The binder covered a largely helical surface on the SWIRM domain of Arabidopsis thaliana transcriptional adapter ADA2a, where a leucine-rich loop and short helix adjoin a helix bearing both nonpolar and charged side chains.

Target sequence: PRIYSGLDTWDVDGLLGADLLSETEKKMCNETRILPVHYLKMLDILTREIKKGQIKKKSDAYSFFKVEPSKVDRVYDMLVHKGIGDST

Starting antibody Fv: VH: EVQLVQSGAEVKKPGASVKVSCKASGYTRVDQVIHWVRQAPGQGLEWIGGINLKYDKTKYRRKFQGRVTMTADTSTSTVYMELSSLRSEDTAVYYCTRLVLLGFHLALAYWGQGTLVTVSS VL: DVQVTQSPSSLSASVGDRVTITCRSSQSNSPDHFKYSLSWYLHKPGKAPQLLIYGASNRASGVPDRFSGSGSGTDFTLTISSLQPEDFATYYCLQIWVSQYTFGQGTKVEIK

This is the structural model for those sequences.
């Protein structure tokens, strides 16, 4: 297996934090090329800001992160799957 | 304010089992992962294993595989560590500790007060 | 299996001394922040361990400036720039590497 960054074969298994993710979360991280600890950080931020009322819909989340909206969408969808936020 | 409160000291005979509880309170930003660490007299800290409450998944250090079981009651935010077939060398203080994401790093930031388990005839 | 070795195993020091403790891991793959986290803990008899340093060099909240960490790869250092009476304790490094948690053997810092 190769190191995660800059590789054609992105695989989060063996990276710090991967064992904290479900198989579905690992698949999403592999498809989007997000590191496990970065994904977990995004989850922390999203959860906090949704509870504070600062994020009420998916597009409200975009300004909180420097990554493409499509990656934010995927992480937000994961939170909705977990029962935290609205699906709009 | 994260707090981990453990059950009281236990005295056990060889061959018995012990079940130590750890009640978590307060908010944390990392999915609920609790680890257990022990220290026998005159020895250093030793990782036993951990439980991910979100996915009800456990991981044990190989040395303890087959003798340790970690479970959780998510309704009370309490985790349990059961160690069976006790030997005198299992005499130790047992700590629960919470895995936390600090920046992009993992660390054991919150610790219970410890539970002394004494195994003697 | 990852082995983590601390040195020295014990040391005697006076208040005001500069103390250096090292931690060596048998396994490293650069870049380190993607594969493992290195942290330092203080432990006194009868008390719970206390996180001092995370990510090799970051002080945890409330930890005095006299504590600093450095290093990368396989070699890491905890430094106490001016030892205080409350710093006499045993210090442990911890390497977290994918589902494996390995403590060093500990370094006991005793009053001279």

Binder residues are marked HC (heavy chain) or LC (light chain), unmarked residues belong to the target, and numbering is sequential along each chain. All structures and all gains, losses and ties were computed rather than measured. Each design was made from the running best, initially the starting Fv, and only improvements were carried forward.

## Design 1

HC Arg29→Ser was paired with LC Phe34→Ile. The arginine had grazed Asp44 and Arg48; the phenylalanine had touched Leu35 and shared a backbone hydrogen bond with Leu16. This sequence was predicted to bind about as tightly as before. The serine made no steady contact, while the isoleucine kept the bond and shifted to Ile3 and Leu15.

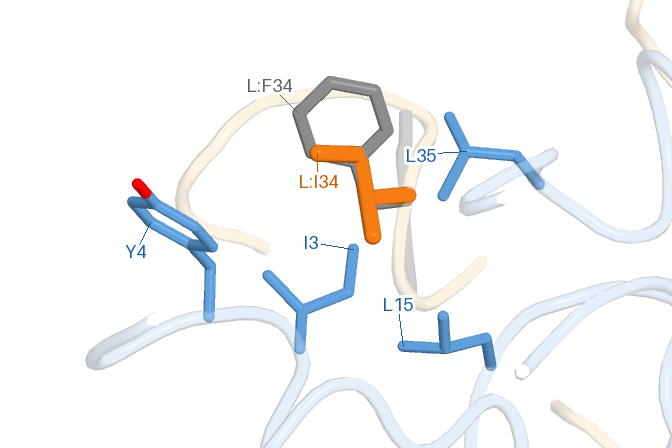
LC Phe34→Ile (old side chain gray, new orange) is shown with target Ile3, Leu15 and Leu35 (blue). These views use one predicted model apiece and draw its polar contacts as dashes; the text follows the consensus of the predictions, so the two can differ.

## Design 2

HC Leu101→Ile and LC Ile96→Tyr replaced a leucine seated against Val37, Leu40 and Lys41 and an isoleucine brushing Leu16. Once both were made, the modelled interaction was severely undermined. No reliable pose emerged, so contacts could not explain the loss.

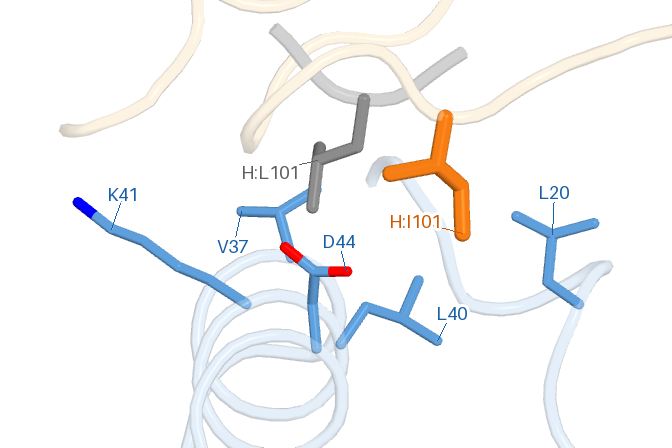
HC Leu101→Ile is shown with Val37, Leu40 and Lys41.

## Design 3

HC Lys57→Arg and LC His33→Gln changed residues that had only grazed Leu21 and Leu16, respectively. The predicted effect on affinity was beneficial, making this the running best. The arginine hydrogen-bonded to the backbone of Asp19 and Leu21, while the glutamine had no steady partner. The guanidinium group's multiple donors probably helped, although neither replacement was tested alone.

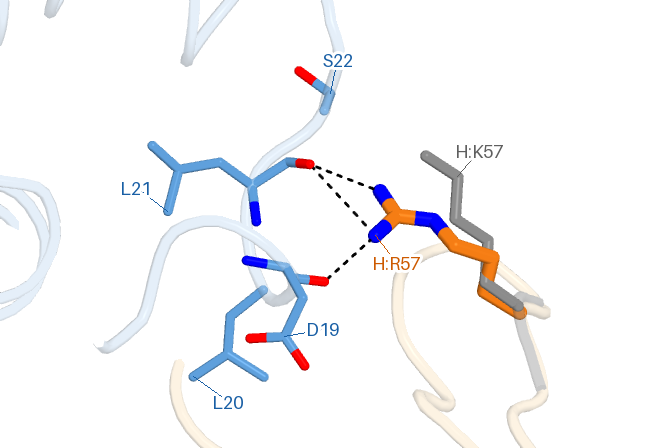
HC Lys57→Arg is shown with Asp19 and Leu21.

## Design 4

HC Leu101→Phe and HC Phe104→Thr altered two residues resting on Val37 and Lys41, the first also on Leu40 and the second on His38. This sequence was predicted to bind far more loosely. Its pose was too uncertain to interpret, though disrupted packing against this helix was plausible.

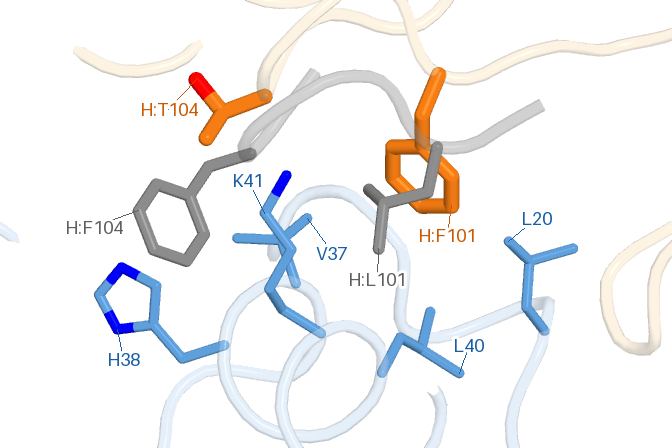
HC Leu101→Phe and HC Phe104→Thr are shown with Val37, His38, Leu40 and Lys41.

## Design 5

HC Phe104→Tyr added a hydroxyl to the ring against Val37, His38 and Lys41, and LC Ile96→Val shortened a side chain touching Leu16. With these changes, the computed interaction was weakened. Both positions kept their partners, although LC Val98 left Gly14; the cause remained unclear.

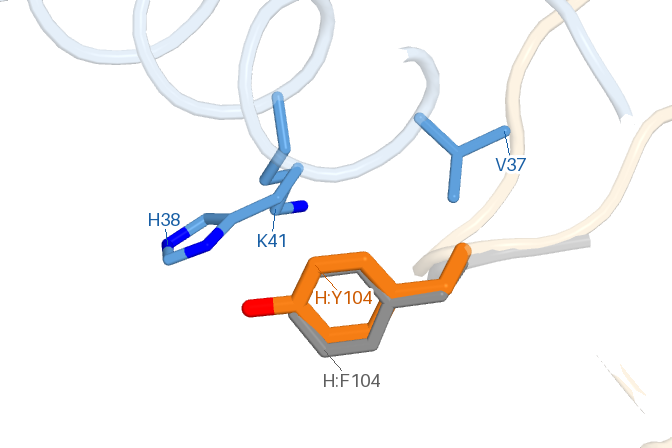
HC Phe104→Tyr is shown with Val37, His38 and Lys41.

## Design 6

HC Phe104→Ile removed the ring lying on Val37, His38 and Lys41, and LC Lys35→Leu changed a neighbor of Leu15. The expected effect on affinity was detrimental. The isoleucine reached only Val37, a loss that may have outweighed the leucine's added contact with Tyr4.

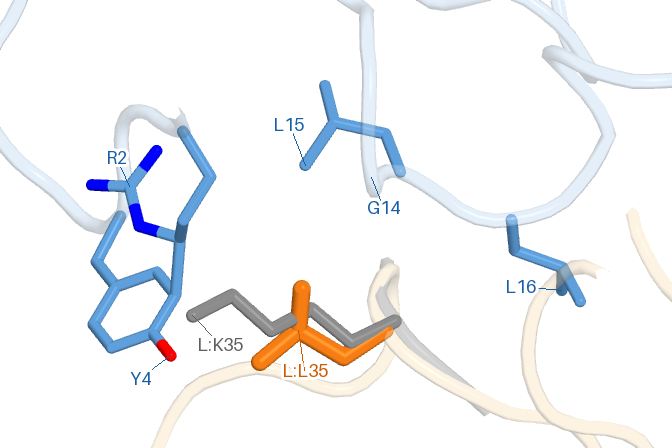
LC Lys35→Leu is shown with Tyr4 and Leu15.

## Design 7

HC Leu101→Met accompanied LC Lys35→Trp. The leucine had met Val37, Leu40 and Lys41, and the lysine Leu15. This sequence was predicted to bind much more loosely, with no dependable pose. Every design altering HC Leu101 had fared similarly, suggesting a need for leucine's shape, though each carried a second replacement.

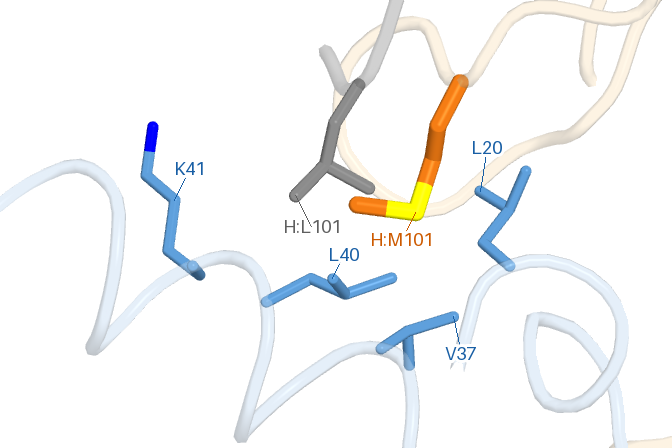
HC Leu101→Met is shown with Val37, Leu40 and Lys41.

## Design 8

LC Asp32→Leu changed a residue without steady contacts, and LC Phe34→Asn one that engaged Leu35 and the Leu16 backbone. Once both were made, the modelled interaction was undermined. The leucine found no partner. The asparagine held Leu16 but lost Leu35, suggesting that a small polar group suited this nonpolar patch poorly.

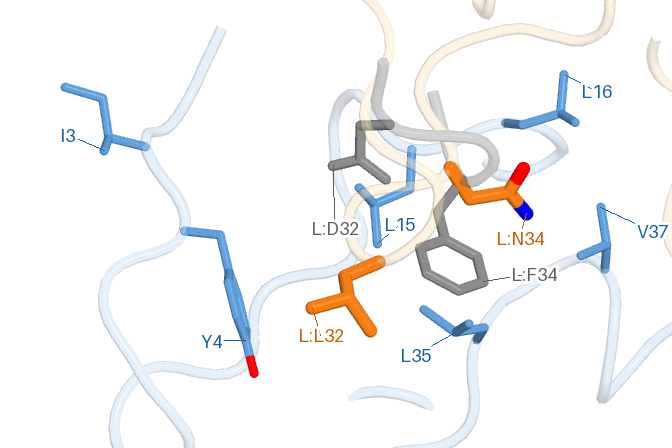
LC Phe34→Asn and LC Asp32→Leu are shown with Leu15, Leu16 and Leu35.

## Design 9

HC Tyr55→Phe removed the hydroxyl from a residue that lay against Leu21 and Ser22 and hydrogen-bonded to Glu25 and Lys82. The predicted effect on affinity was unfavorable. The ring kept its packing and added Leu20, but both hydrogen bonds disappeared, as did that from HC Arg57 to Leu21, probably explaining the decline.

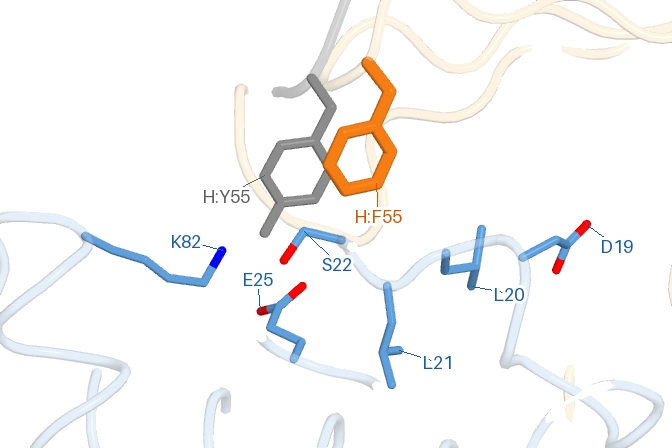
HC Tyr55→Phe is shown with Leu21, Ser22, Glu25 and Lys82.

## Design 10

HC Lys54→Gln and HC Tyr55→Trp replaced a lysine grazing Lys82 and the tyrosine bonded to Glu25 and Lys82. This sequence was computed to bind more loosely. Tryptophan still covered Leu21 and Ser22 but formed neither bond, and HC Arg57 lost its hold on the target backbone, perhaps displaced by the larger ring.

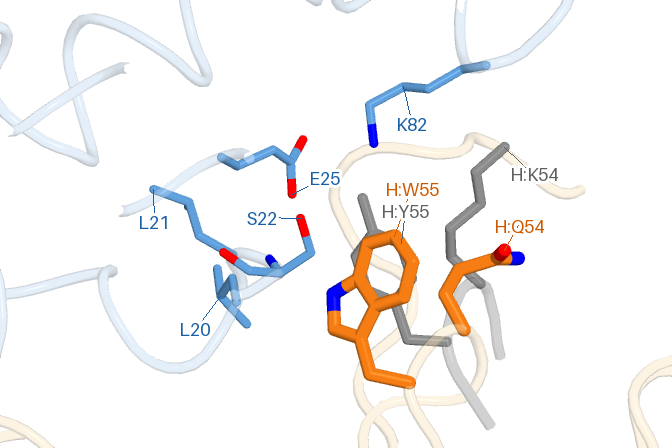
HC Tyr55→Trp and HC Lys54→Gln are shown with Ser22, Glu25 and Lys82.

## Design 11

LC Phe34→Ile, now alone, replaced the residue touching Leu35 and bonded to the Leu16 backbone. Once it was made, the predicted interaction was strengthened, and this became the running best. The contacts were unchanged and offered no explanation. Design 1's tie may have reflected its accompanying replacement or different background.

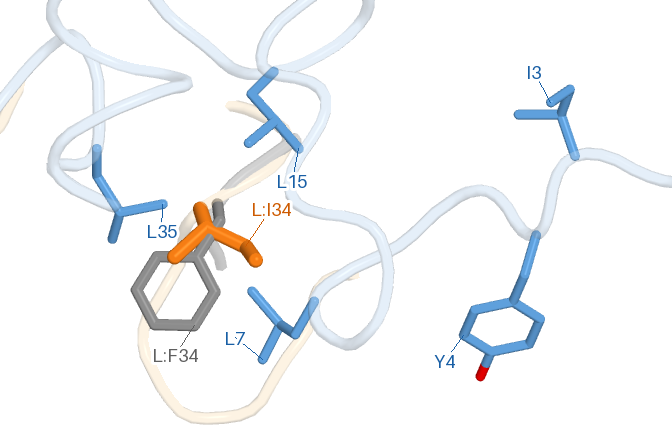
LC Phe34→Ile is shown with Leu15 and Leu35.

## Design 12

HC Tyr55→Phe was combined with HC Gly103→Asp. The tyrosine had bonded to Glu25 and Lys82, and the glycine had skimmed Lys41. Essentially no effect on affinity was expected. Both bonds again vanished, and the aspartate scarcely reached Lys41. New contacts from HC Thr28 and HC Val30 to the target's C-terminal segment may have compensated.

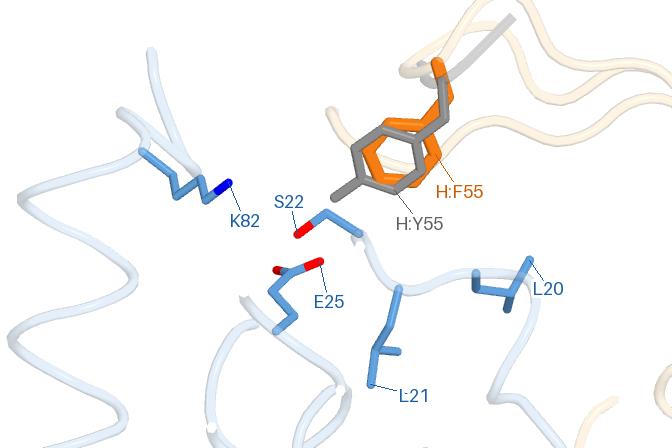
HC Tyr55→Phe is shown with Leu20, Glu25 and Lys82.

## Design 13

HC Tyr55→Arg and LC Ile34→Tyr replaced the partner of Glu25 and Lys82 and the isoleucine against Leu35. This sequence was predicted to bind less tightly. The new tyrosine preserved the isoleucine's contacts. The arginine formed a salt bridge with Glu25 but left Ser22 and approached Lys82, where repulsion may have counted against it.

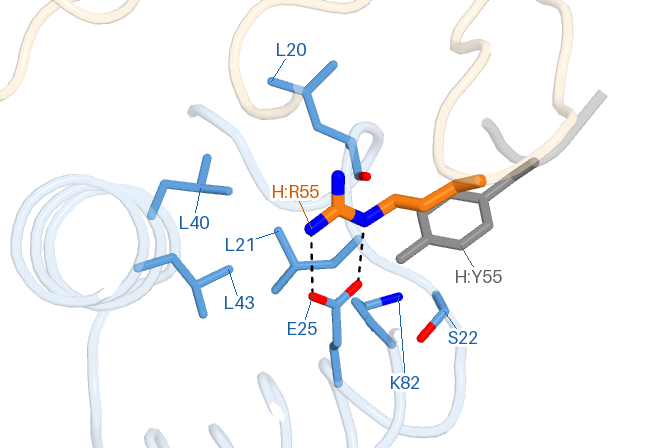
HC Tyr55→Arg is shown with Leu20, Glu25 and Lys82.

## Design 14

HC Asp31→Val and LC Tyr36→Phe replaced an aspartate lacking steady contacts and a tyrosine brushing Leu16. With both in place, the modelled interaction was strengthened, giving a new running best. The valine settled against Leu20, while the phenylalanine remained marginal. Nearby, HC Arg29 formed a salt bridge with Asp44, and HC Val30 met Leu43 and Asp44. Exchanging charge for nonpolar surface probably seated this loop better, though the replacements were not separated.

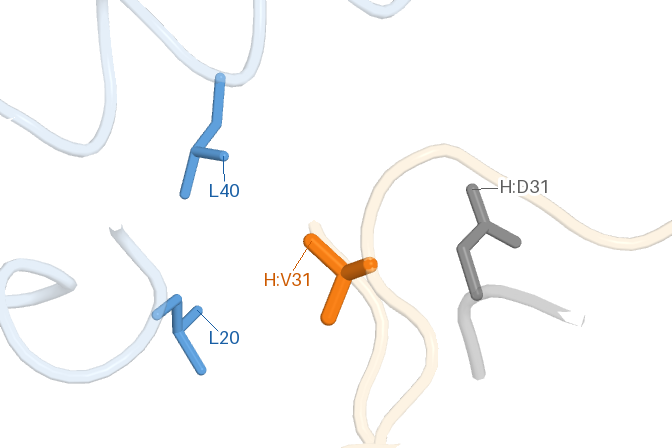
HC Asp31→Val is shown with Leu20 and Leu40, the old binder overlaid on the new pose.

## Design 15

HC Gly103→Trp and LC Phe36→Met changed residues in glancing contact with Lys41 and Leu16, respectively. The predicted effect on affinity was negligible. Both new side chains stayed peripheral, which probably explained the tolerance.

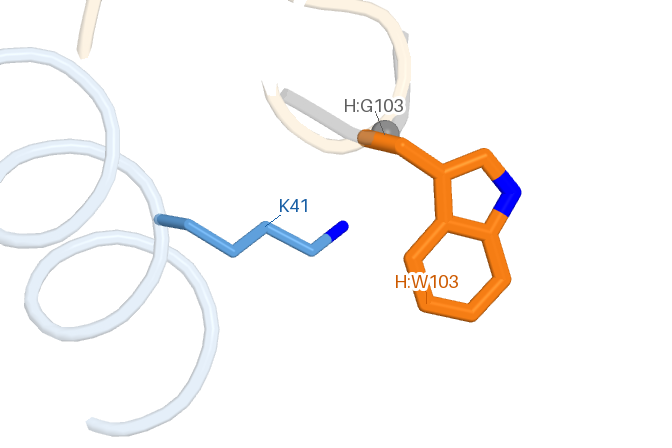
HC Gly103→Trp is shown with Lys41.

## Design 16

HC Asn52→Ile accompanied HC Phe104→Met. The asparagine had grazed Asp19 and Leu20; the phenylalanine had covered Val37, His38 and Lys41. This sequence was predicted to bind more loosely. Methionine kept those partners, and isoleucine reached Leu20 as HC Val31 lost it. Either the missing ring or this rearrangement could have been responsible.

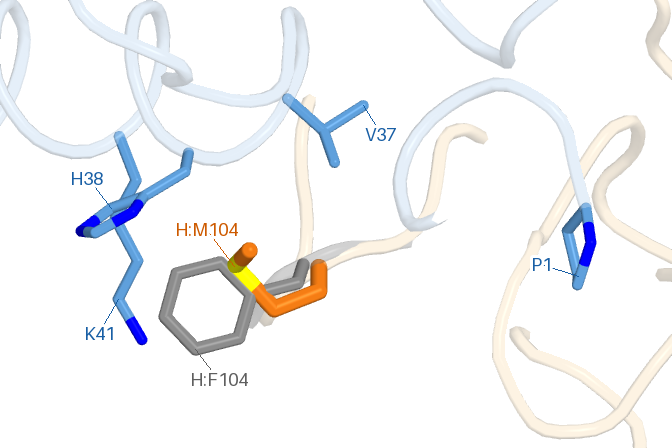
HC Phe104→Met is shown with Val37, His38 and Lys41.

## Design 17

HC Tyr55→Glu replaced the ring that lay along Leu21 and Ser22 and bonded to Glu25. Once it was made, the computed interaction was undermined. The glutamate kept Ser22 but lost Leu21 and sat near Glu25, probably turning a hydrogen bond into repulsion.

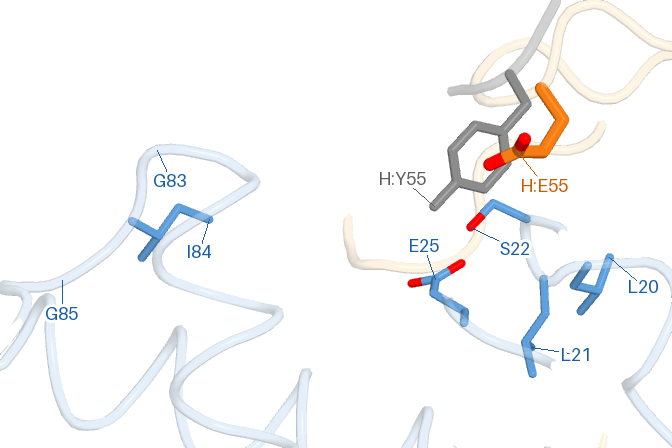
HC Tyr55→Glu is shown with Leu21, Ser22 and Glu25.

## Design 18

HC Val30→Met and HC Asn52→Met replaced a valine against Leu43 and Asp44 and the asparagine skimming Asp19 and Leu20. The expected effect on affinity was detrimental. HC Met30 touched Leu43, Lys82 and Ile84, and HC Met52 reached Leu20. HC Val31 lost Leu20 and HC Arg29 its salt bridge, suggesting that the longer side chains unsettled their loop.

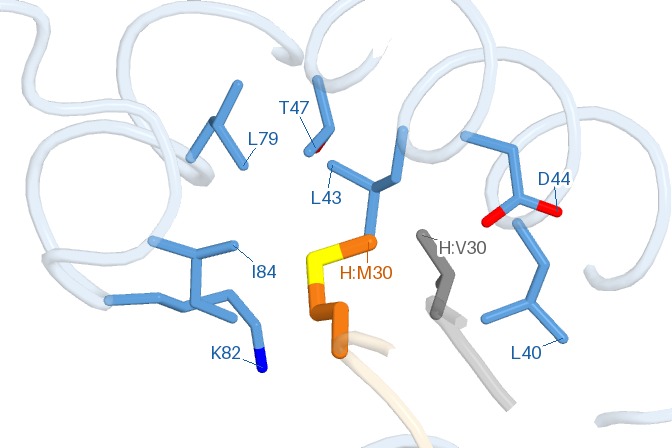
HC Val30→Met is shown with Leu43, Asp44, Lys82 and Ile84.

## Design 19

HC Arg29→Ser and LC Asp32→Leu replaced an arginine paired with Asp44 but close to Arg48, and an aspartate without steady contacts. This sequence was predicted to bind with roughly unchanged tightness. The serine hydrogen-bonded to Asp44 and the leucine touched Ile3. These contacts, with relief from Arg48's like charge, may have offset the lost salt bridge.

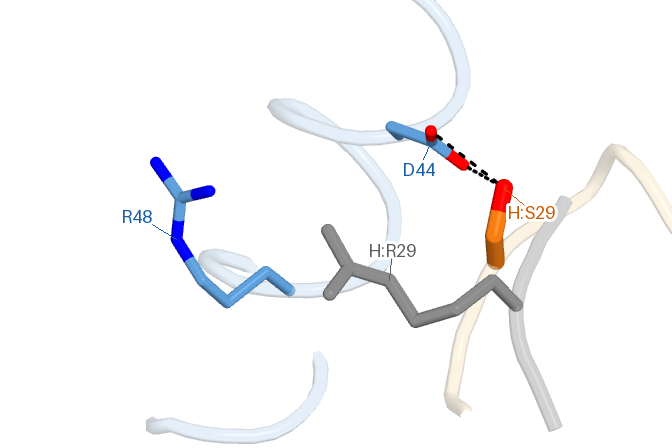
HC Arg29→Ser is shown with Asp44 and Arg48.

## What the predictions favored

Design 14 was the overall best, with far better predicted binding than the start. It carried HC Asp31→Val, HC Lys57→Arg, LC His33→Gln, LC Phe34→Ile and LC Tyr36→Phe.

Final sequence: VH: EVQLVQSGAEVKKPGASVKVSCKASGYTRVVQVIHWVRQAPGQGLEWIGGINLKYDRTKYRRKFQGRVTMTADTSTSTVYMELSSLRSEDTAVYYCTRLVLLGFHLALAYWGQGTLVTVSS VL: DVQVTQSPSSLSASVGDRVTITCRSSQSNSPDQIKFSLSWYLHKPGKAPQLLIYGASNRASGVPDRFSGSGSGTDFTLTISSLQPEDFATYYCLQIWVSQYTFGQGTKVEIK

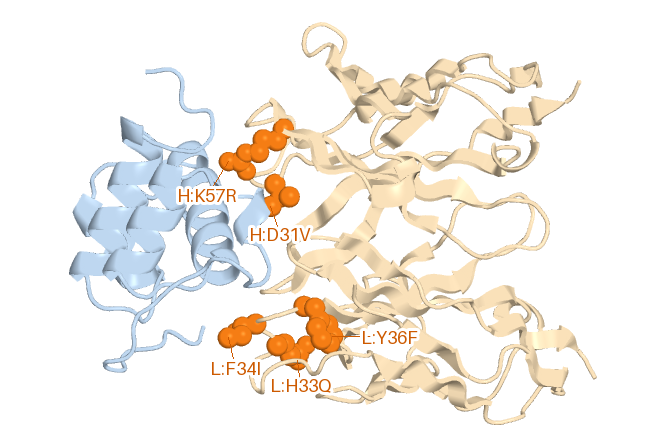
The final complex is shown with the target pale blue, the binder pale orange and side chains differing from the start as orange spheres.

The predictions favored closely fitted nonpolar side chains: HC Leu101 and HC Phe104 against the helix from Val37 to Lys41, HC Val31, HC Leu99 and HC Leu106 around Leu20, and LC Ile34 against Leu15 and Leu35. Around this core they favored hydrogen-bond donors, with HC Tyr55 facing Glu25 and HC Arg57 reaching the backbone of Asp19 and Leu21. HC positions 29 and 103 appeared more permissive.

They disfavored either charge at HC position 55, between the oppositely charged Glu25 and Lys82. On the evidence of paired replacements only, they also argued against exchanging HC Leu101 or HC Phe104, even conservatively, placing larger nonpolar residues at HC positions 30 and 52, or putting a polar group at LC position 34.